# A helical minibinder and a putative nucleic acid-binding protein

The target is a putative nucleic acid-binding protein from Alphaproteobacteria, possibly a single domain of it.

Target sequence: MTRVPLDSNILIYAEIEPDSEKGIRSADLILRVARDGVLPVQVLGEFLRFVQRRFPNALDEAIRQARLYQSVFITPPTTEAIINRASGLARAHHLQFWDCVVCASSAGAGATALLTEDMQDGRTLDGLRLINPFDAANTKSIDDLLVG

Starting binder sequence: MSEEEVRERLEAAKELAEFLVKKIERKEEKLAEEDDDDDSDNIKRRIRFDKRMLEFFEEFIKEYKEYLEEEEEEQ

Every structure described here, and every gain, loss or lack of change, is estimated by computation rather than measured.

## The second helix and its neighbors

The starting binder serves as the baseline. R45Q replaces an arginine in its second helix that rests against the target's Ile24. The design ranks far lower, and no reliable binding arrangement emerges. Glutamine is shorter and uncharged, so arginine's reach, its charge or both probably matter here.

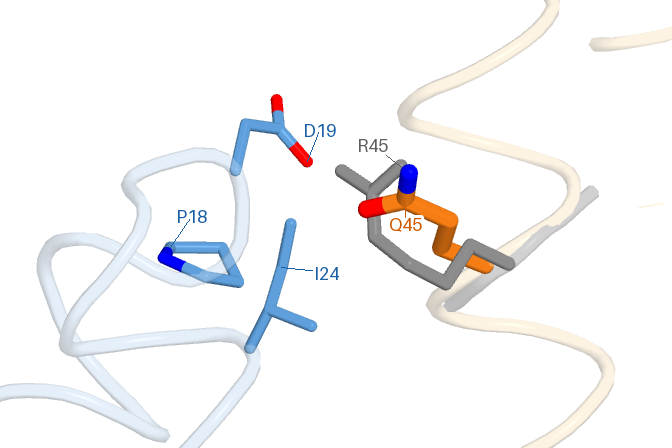
R45Q laid onto the baseline pose near the target's Pro18, Asp19 and Ile24, with the old side chain gray, the new one orange and target residues blue. Dashes in these pictures mark polar contacts in a single prediction; the text counts only contacts that most of the models share.

R46K and F56I come together. Binder Arg46 touches the target's Pro18 and forms a salt bridge with its Asp19, while Phe56 lies against the target's Ala34, Arg35 and Val72. The pair is predicted to be tolerated, and the baseline stays. Lys46, also positive, preserves arginine's contacts. Ile56 reaches only Val72, suggesting that the ring's wider coverage is dispensable.

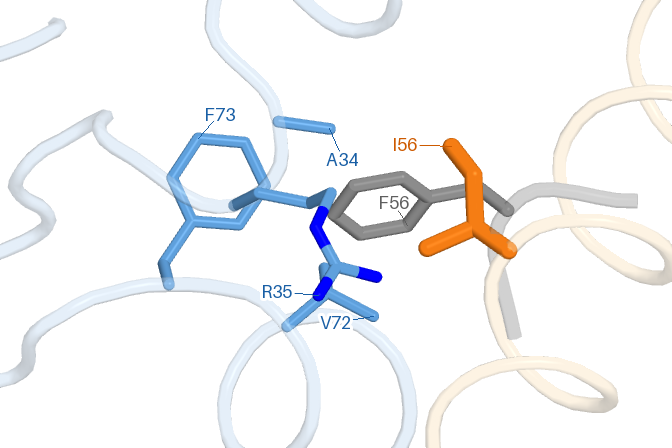
F56I beside the target's Ala34, Arg35, Val72 and Phe73.

L20A and F49L alter both helices. Binder Leu20 meets the target's Leu68, and Phe49 covers its Ala27, Ile30 and Leu31. Together the edits are predicted to weaken binding greatly, leaving the binder's placement uncertain. Both remove hydrophobic bulk and may leave gaps, though their effects cannot be separated.

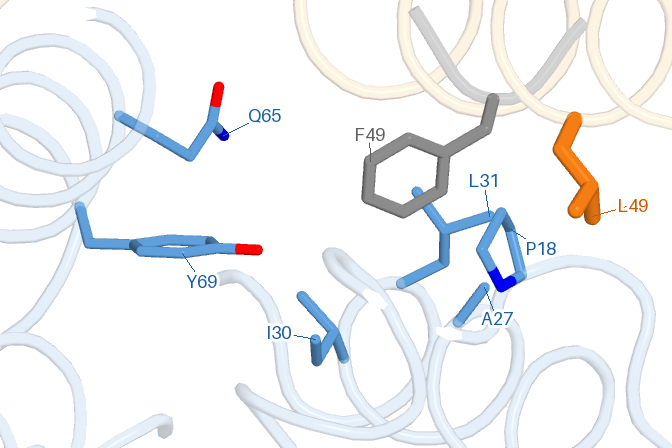
F49L among target residues including Ala27, Ile30 and Leu31.

E59R reverses the charge of a binder glutamate that forms a salt bridge with the target's Arg35. This design ranks worse and has no dependable pose. The likely cause is that an attraction becomes a repulsion between arginines.

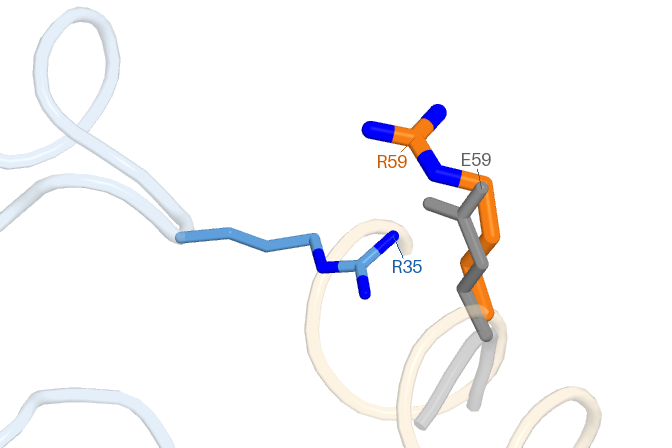
E59R next to the target's Arg35.

F49A removes the ring covering the target's Ala27, Ile30 and Leu31, while M53L replaces a methionine touching its Leu31 and Tyr69. The combination is expected to hurt badly, and the complex cannot be modelled with confidence. Alanine probably leaves the hydrophobic patch uncovered, and branched leucine may also fit less well than flexible methionine.

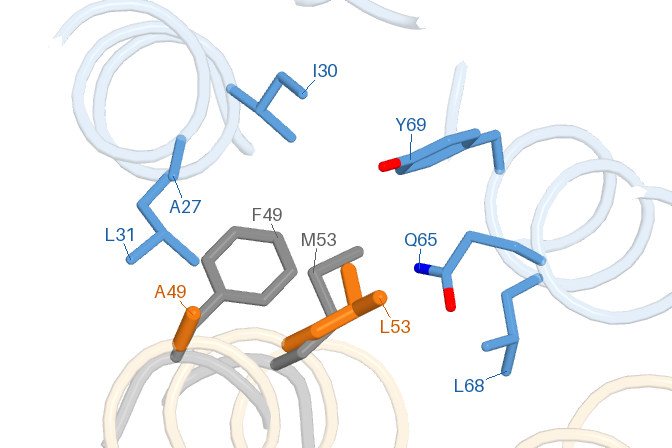
F49A and M53L laid onto the baseline pose near the target's Ala27, Ile30, Leu31 and Tyr69.

R46Y replaces the binder's partner for the target's Pro18 and Asp19, and F56I again removes the ring beside its Ala34, Arg35 and Val72. The design ranks far worse, with no convincing pose. Since Ile56 is tolerated alongside Lys46, suspicion falls on tyrosine, which may be too bulky for this target loop and cannot form the salt bridge.

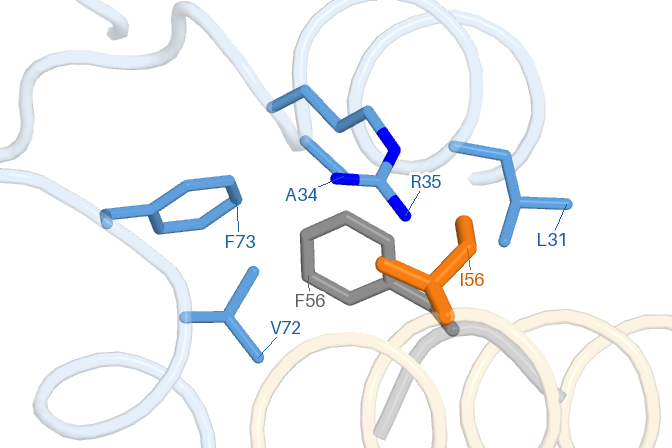
F56I near the target's Leu31, Ala34, Arg35, Val72 and Phe73.

R52V shortens a binder arginine that leans on the target's Leu31. The ranking is essentially unchanged, so the edit is not kept. Valine still touches Leu31, suggesting that this contact needs nonpolar atoms more than charge. Elsewhere, binder Arg26 loses its salt bridge to the target's Glu61.

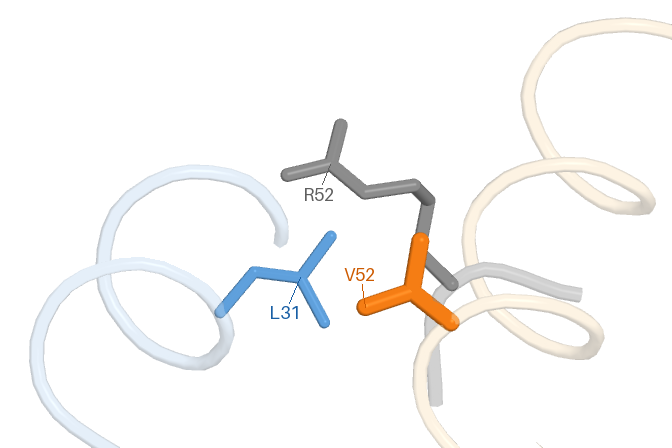
R52V beside the target's Leu31.

## Hydrophobic surfaces and their charged borders

L16R changes a first-helix leucine lying against the target's Arg67 and Leu68. It comes with F60L, at a binder position with no persistent target contact. The pair is predicted to be highly damaging, and the binding geometry becomes uncertain. A positive charge close to the target's Arg67 is a plausible cause, although it is not examined alone.

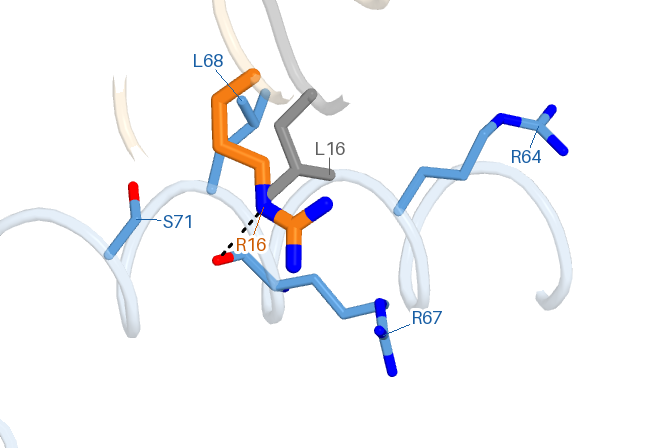
L16R among the target's Arg64, Arg67, Leu68 and Ser71.

R45F puts a ring in place of the arginine touching the target's Ile24, while F60V shrinks a side chain with no lasting target contact. This design ranks much lower and yields no trustworthy pose. As with glutamine, losing the long, positive side chain at binder position 45 may be responsible, but Val60 could contribute.

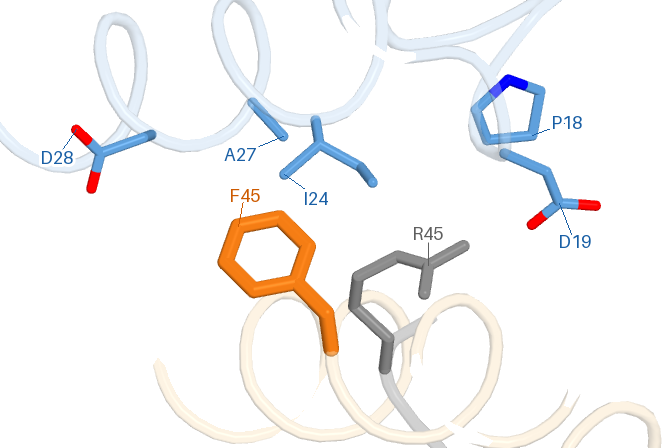
R45F near the target's Pro18, Asp19, Ile24, Ala27 and Asp28.

F49V and F57V remove the binder rings that meet the target's Ala27, Ile30 and Leu31 and its Leu68 and Val72, respectively. Binding is predicted to weaken sharply, with no well-defined complex. Every design that shrinks Phe49 fares poorly, which suggests that its patch needs a large side chain, though each carries another edit too.

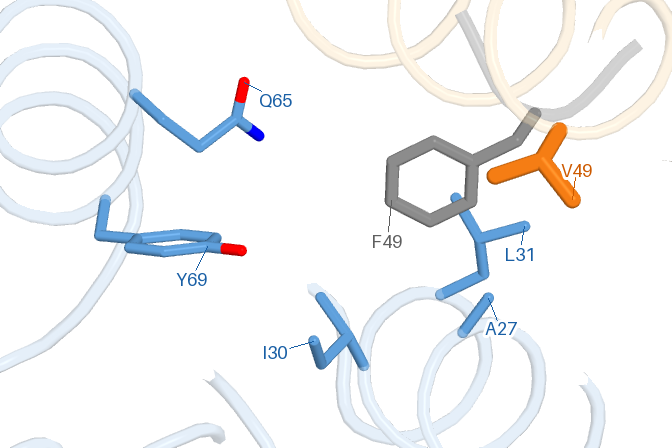
F49V near the target's Ala27, Ile30, Leu31, Gln65 and Tyr69.

F19W enlarges a first-helix ring that contacts the target's Glu61, Arg64 and Leu68. The edit is predicted to strengthen binding, and this design becomes the baseline. Trp19 retains Glu61 and Arg64 but no longer touches Leu68. The gain may come from the broader, more polar indole ring lying well against those long charged side chains.

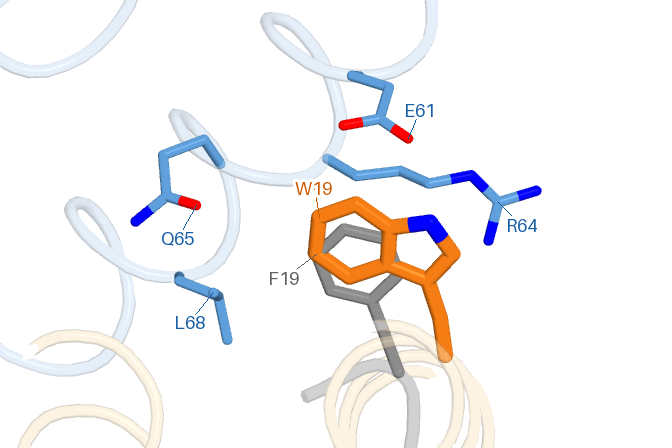
F19W beside the target's Glu61, Arg64, Gln65 and Leu68.

L16K replaces a leucine now touching the target's Arg64, Arg67 and Leu68, and N42I replaces an asparagine against its Asp19. The design ranks far below the baseline, and its pose is unreliable. Lysine, like arginine earlier, probably suffers beside the target's positive charges. Isoleucine may also be a poor neighbor for the aspartate.

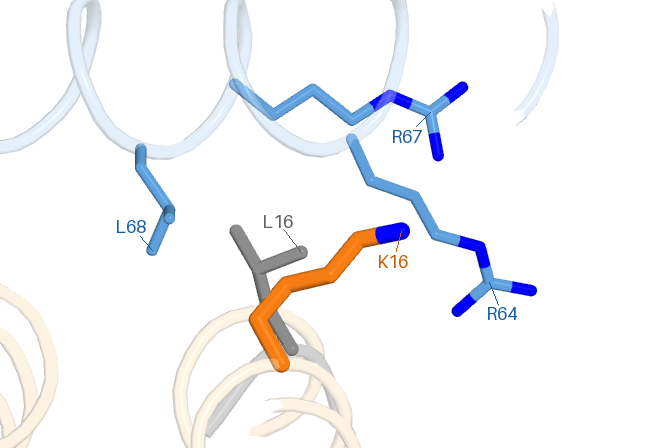
L16K laid onto the baseline pose near the target's Arg64, Arg67 and Leu68.

## The Asp19 loop and the surface around Val72

R46H changes the arginine that engages the target's Pro18 and Asp19, while F57I changes a ring now contacting its Leu68 and Ser71. The pair is predicted to be advantageous, and both edits enter the baseline.

His46 still meets Pro18 and exchanges the salt bridge for a hydrogen bond to Asp19, while Ile57 keeps only Leu68. Binder Phe60 shifts from the target's Ser71 to its Val72, and binder Leu16 loses contact with the target's Arg64 and Leu68. Smaller side chains may let the helices settle differently, but neither edit can be credited alone.

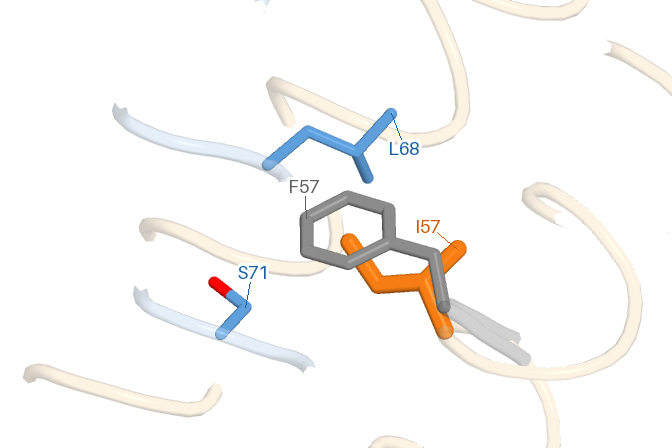
F57I beside the target's Leu68 and Ser71.

A12T alters a binder alanine with no stable target contact, and F56I replaces the ring against the target's Ala34, Arg35 and Val72. The design ranks higher and becomes the baseline, retaining both edits. Thr12 just grazes the target's Arg67 and Ser71, and Ile56 touches only Val72. Binder Leu16 regains the target's Leu68, and Trp19 picks up its Gln65. A closer fit of the first helix could explain the gain, although which edit produces it is unresolved.

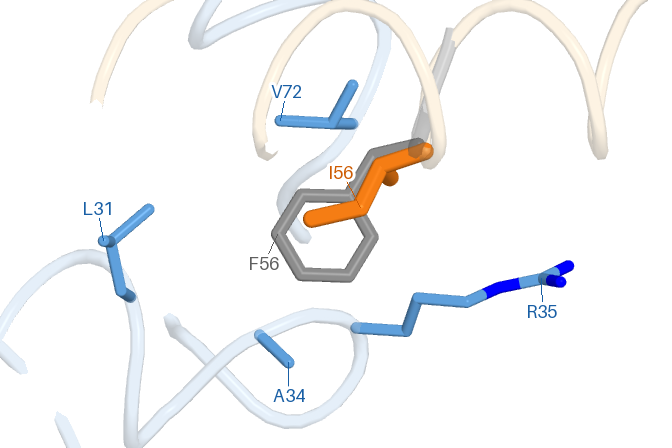
F56I near the target's Leu31, Ala34, Arg35 and Val72.

## Around Arg35 and the binder's periphery

E55Q neutralizes a binder residue with no regular target partner, and F60L replaces a ring now resting on the target's Arg35 and Val72. The pair is expected neither to help nor to hurt, and is set aside. Gln55 remains unengaged, and Leu60 keeps the ring's contacts. Binder Ile56 and Ile57 gain the target's Arg35 and Val72, respectively, while Met53 loses its contact with target Tyr69. These shifts may roughly cancel.

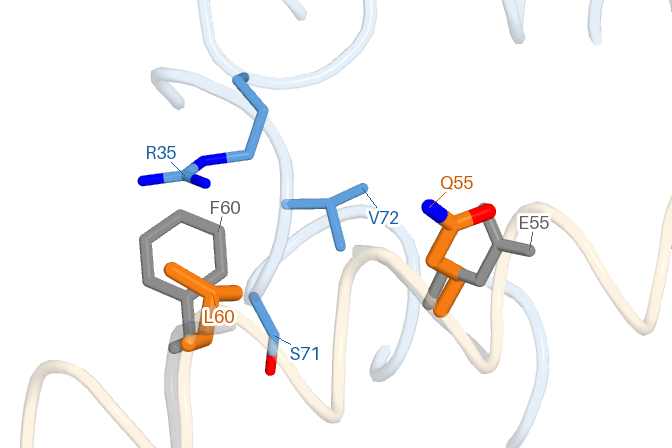
F60L and E55Q, with the target's Arg35, Ser71 and Val72.

R45V removes an arginine that touches the target's Ile24 and now forms a salt bridge with its Asp19. E59K replaces a glutamate paired with the target's Arg35. Together they are predicted to be severely damaging. Neither new residue holds a target contact. Binder His46 also loses its hydrogen bond to target Asp19, and binder Phe60 and Glu63 lose their contacts with target Arg35. Disrupted charge pairing at both sites probably loosens the second helix.

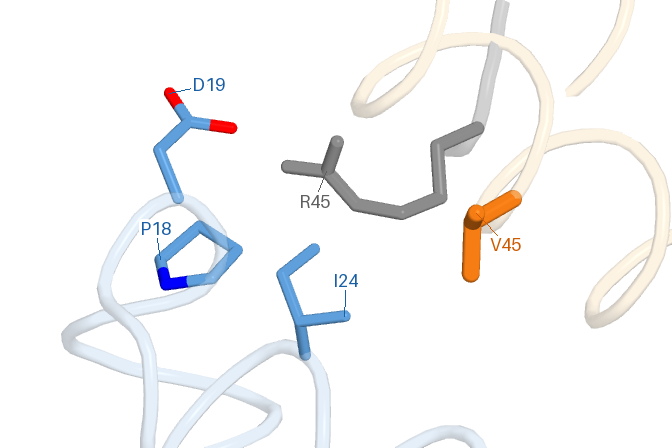
R45V near the target's Pro18, Asp19 and Ile24.

E18V and D38V replace binder acids that make no sustained contact with the target. The design ranks about level with the baseline, which stands. Neither valine engages the target, which likely explains the indifference.

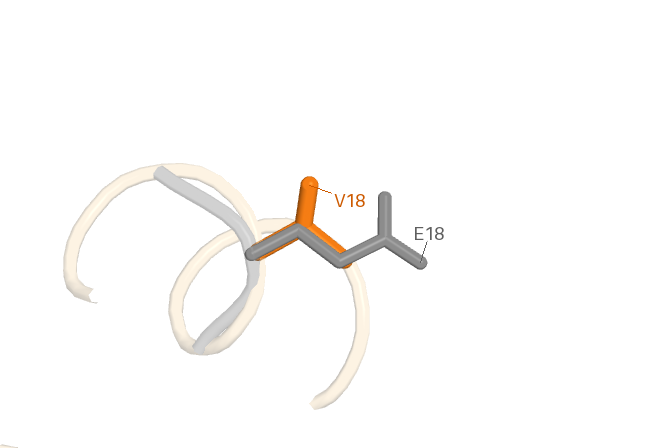
E18V, with no target residue close enough to be drawn.

D38V, at a position without a target partner, is combined with F60L, which replaces the ring against the target's Arg35 and Val72. These edits are predicted to be tolerated but are not adopted. Val38 stays unengaged, and Leu60 preserves both contacts. Again binder Ile56 gains target Arg35, Ile57 gains Val72 and Met53 loses Tyr69, so this rearrangement probably follows from F60L.

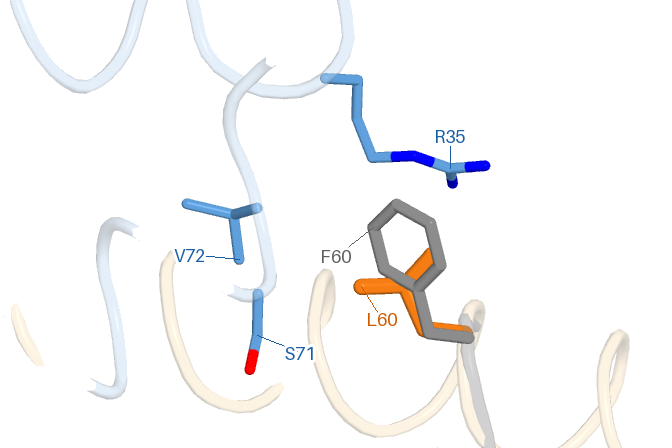
F60L beside the target's Arg35, Ser71 and Val72.

## The whole interface

The best design carries A12T, F19W, R46H, F56I and F57I. It ranks far better than the starting binder, and its interface is predicted with confidence.

Final binder sequence: MSEEEVRERLETAKELAEWLVKKIERKEEKLAEEDDDDDSDNIKRHIRFDKRMLEIIEEFIKEYKEYLEEEEEEQ

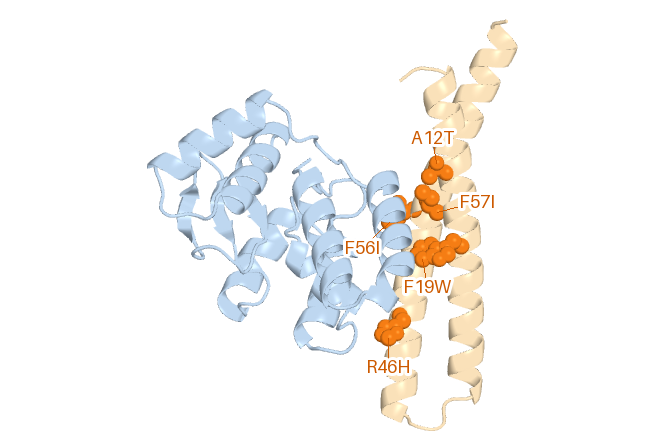
The final complex, with the target pale blue, the binder pale orange and side chains that differ from the start as orange spheres.

The predictions favor a hydrophobic center. Binder Phe49 covers the target's Ala27, Ile30 and Leu31, while binder Leu16, Leu20, Met53 and Ile57 gather around the target's Leu68. Tryptophan is preferred to phenylalanine at binder position 19, against the target's Glu61, Arg64 and Gln65. Near the target's Val72, rings appear optional: isoleucine suits binder positions 56 and 57, and leucine can replace Phe60.

Around that center, the predictions favor complementary polar groups. Binder Arg45 pairs with the target's Asp19, supported by a compact or flexible hydrogen-bond donor at position 46, histidine in the best design. Binder Glu59 and Glu63 pair with the target's Arg35. Binder Glu15 and Lys23, never edited, meet the target's Arg67 and Glu61, respectively.

The predictions argue against replacing binder Arg45 or placing a positive charge at position 59. On the evidence of paired edits, they also disfavor shrinking Phe49, a positive charge at position 16 and tyrosine at position 46.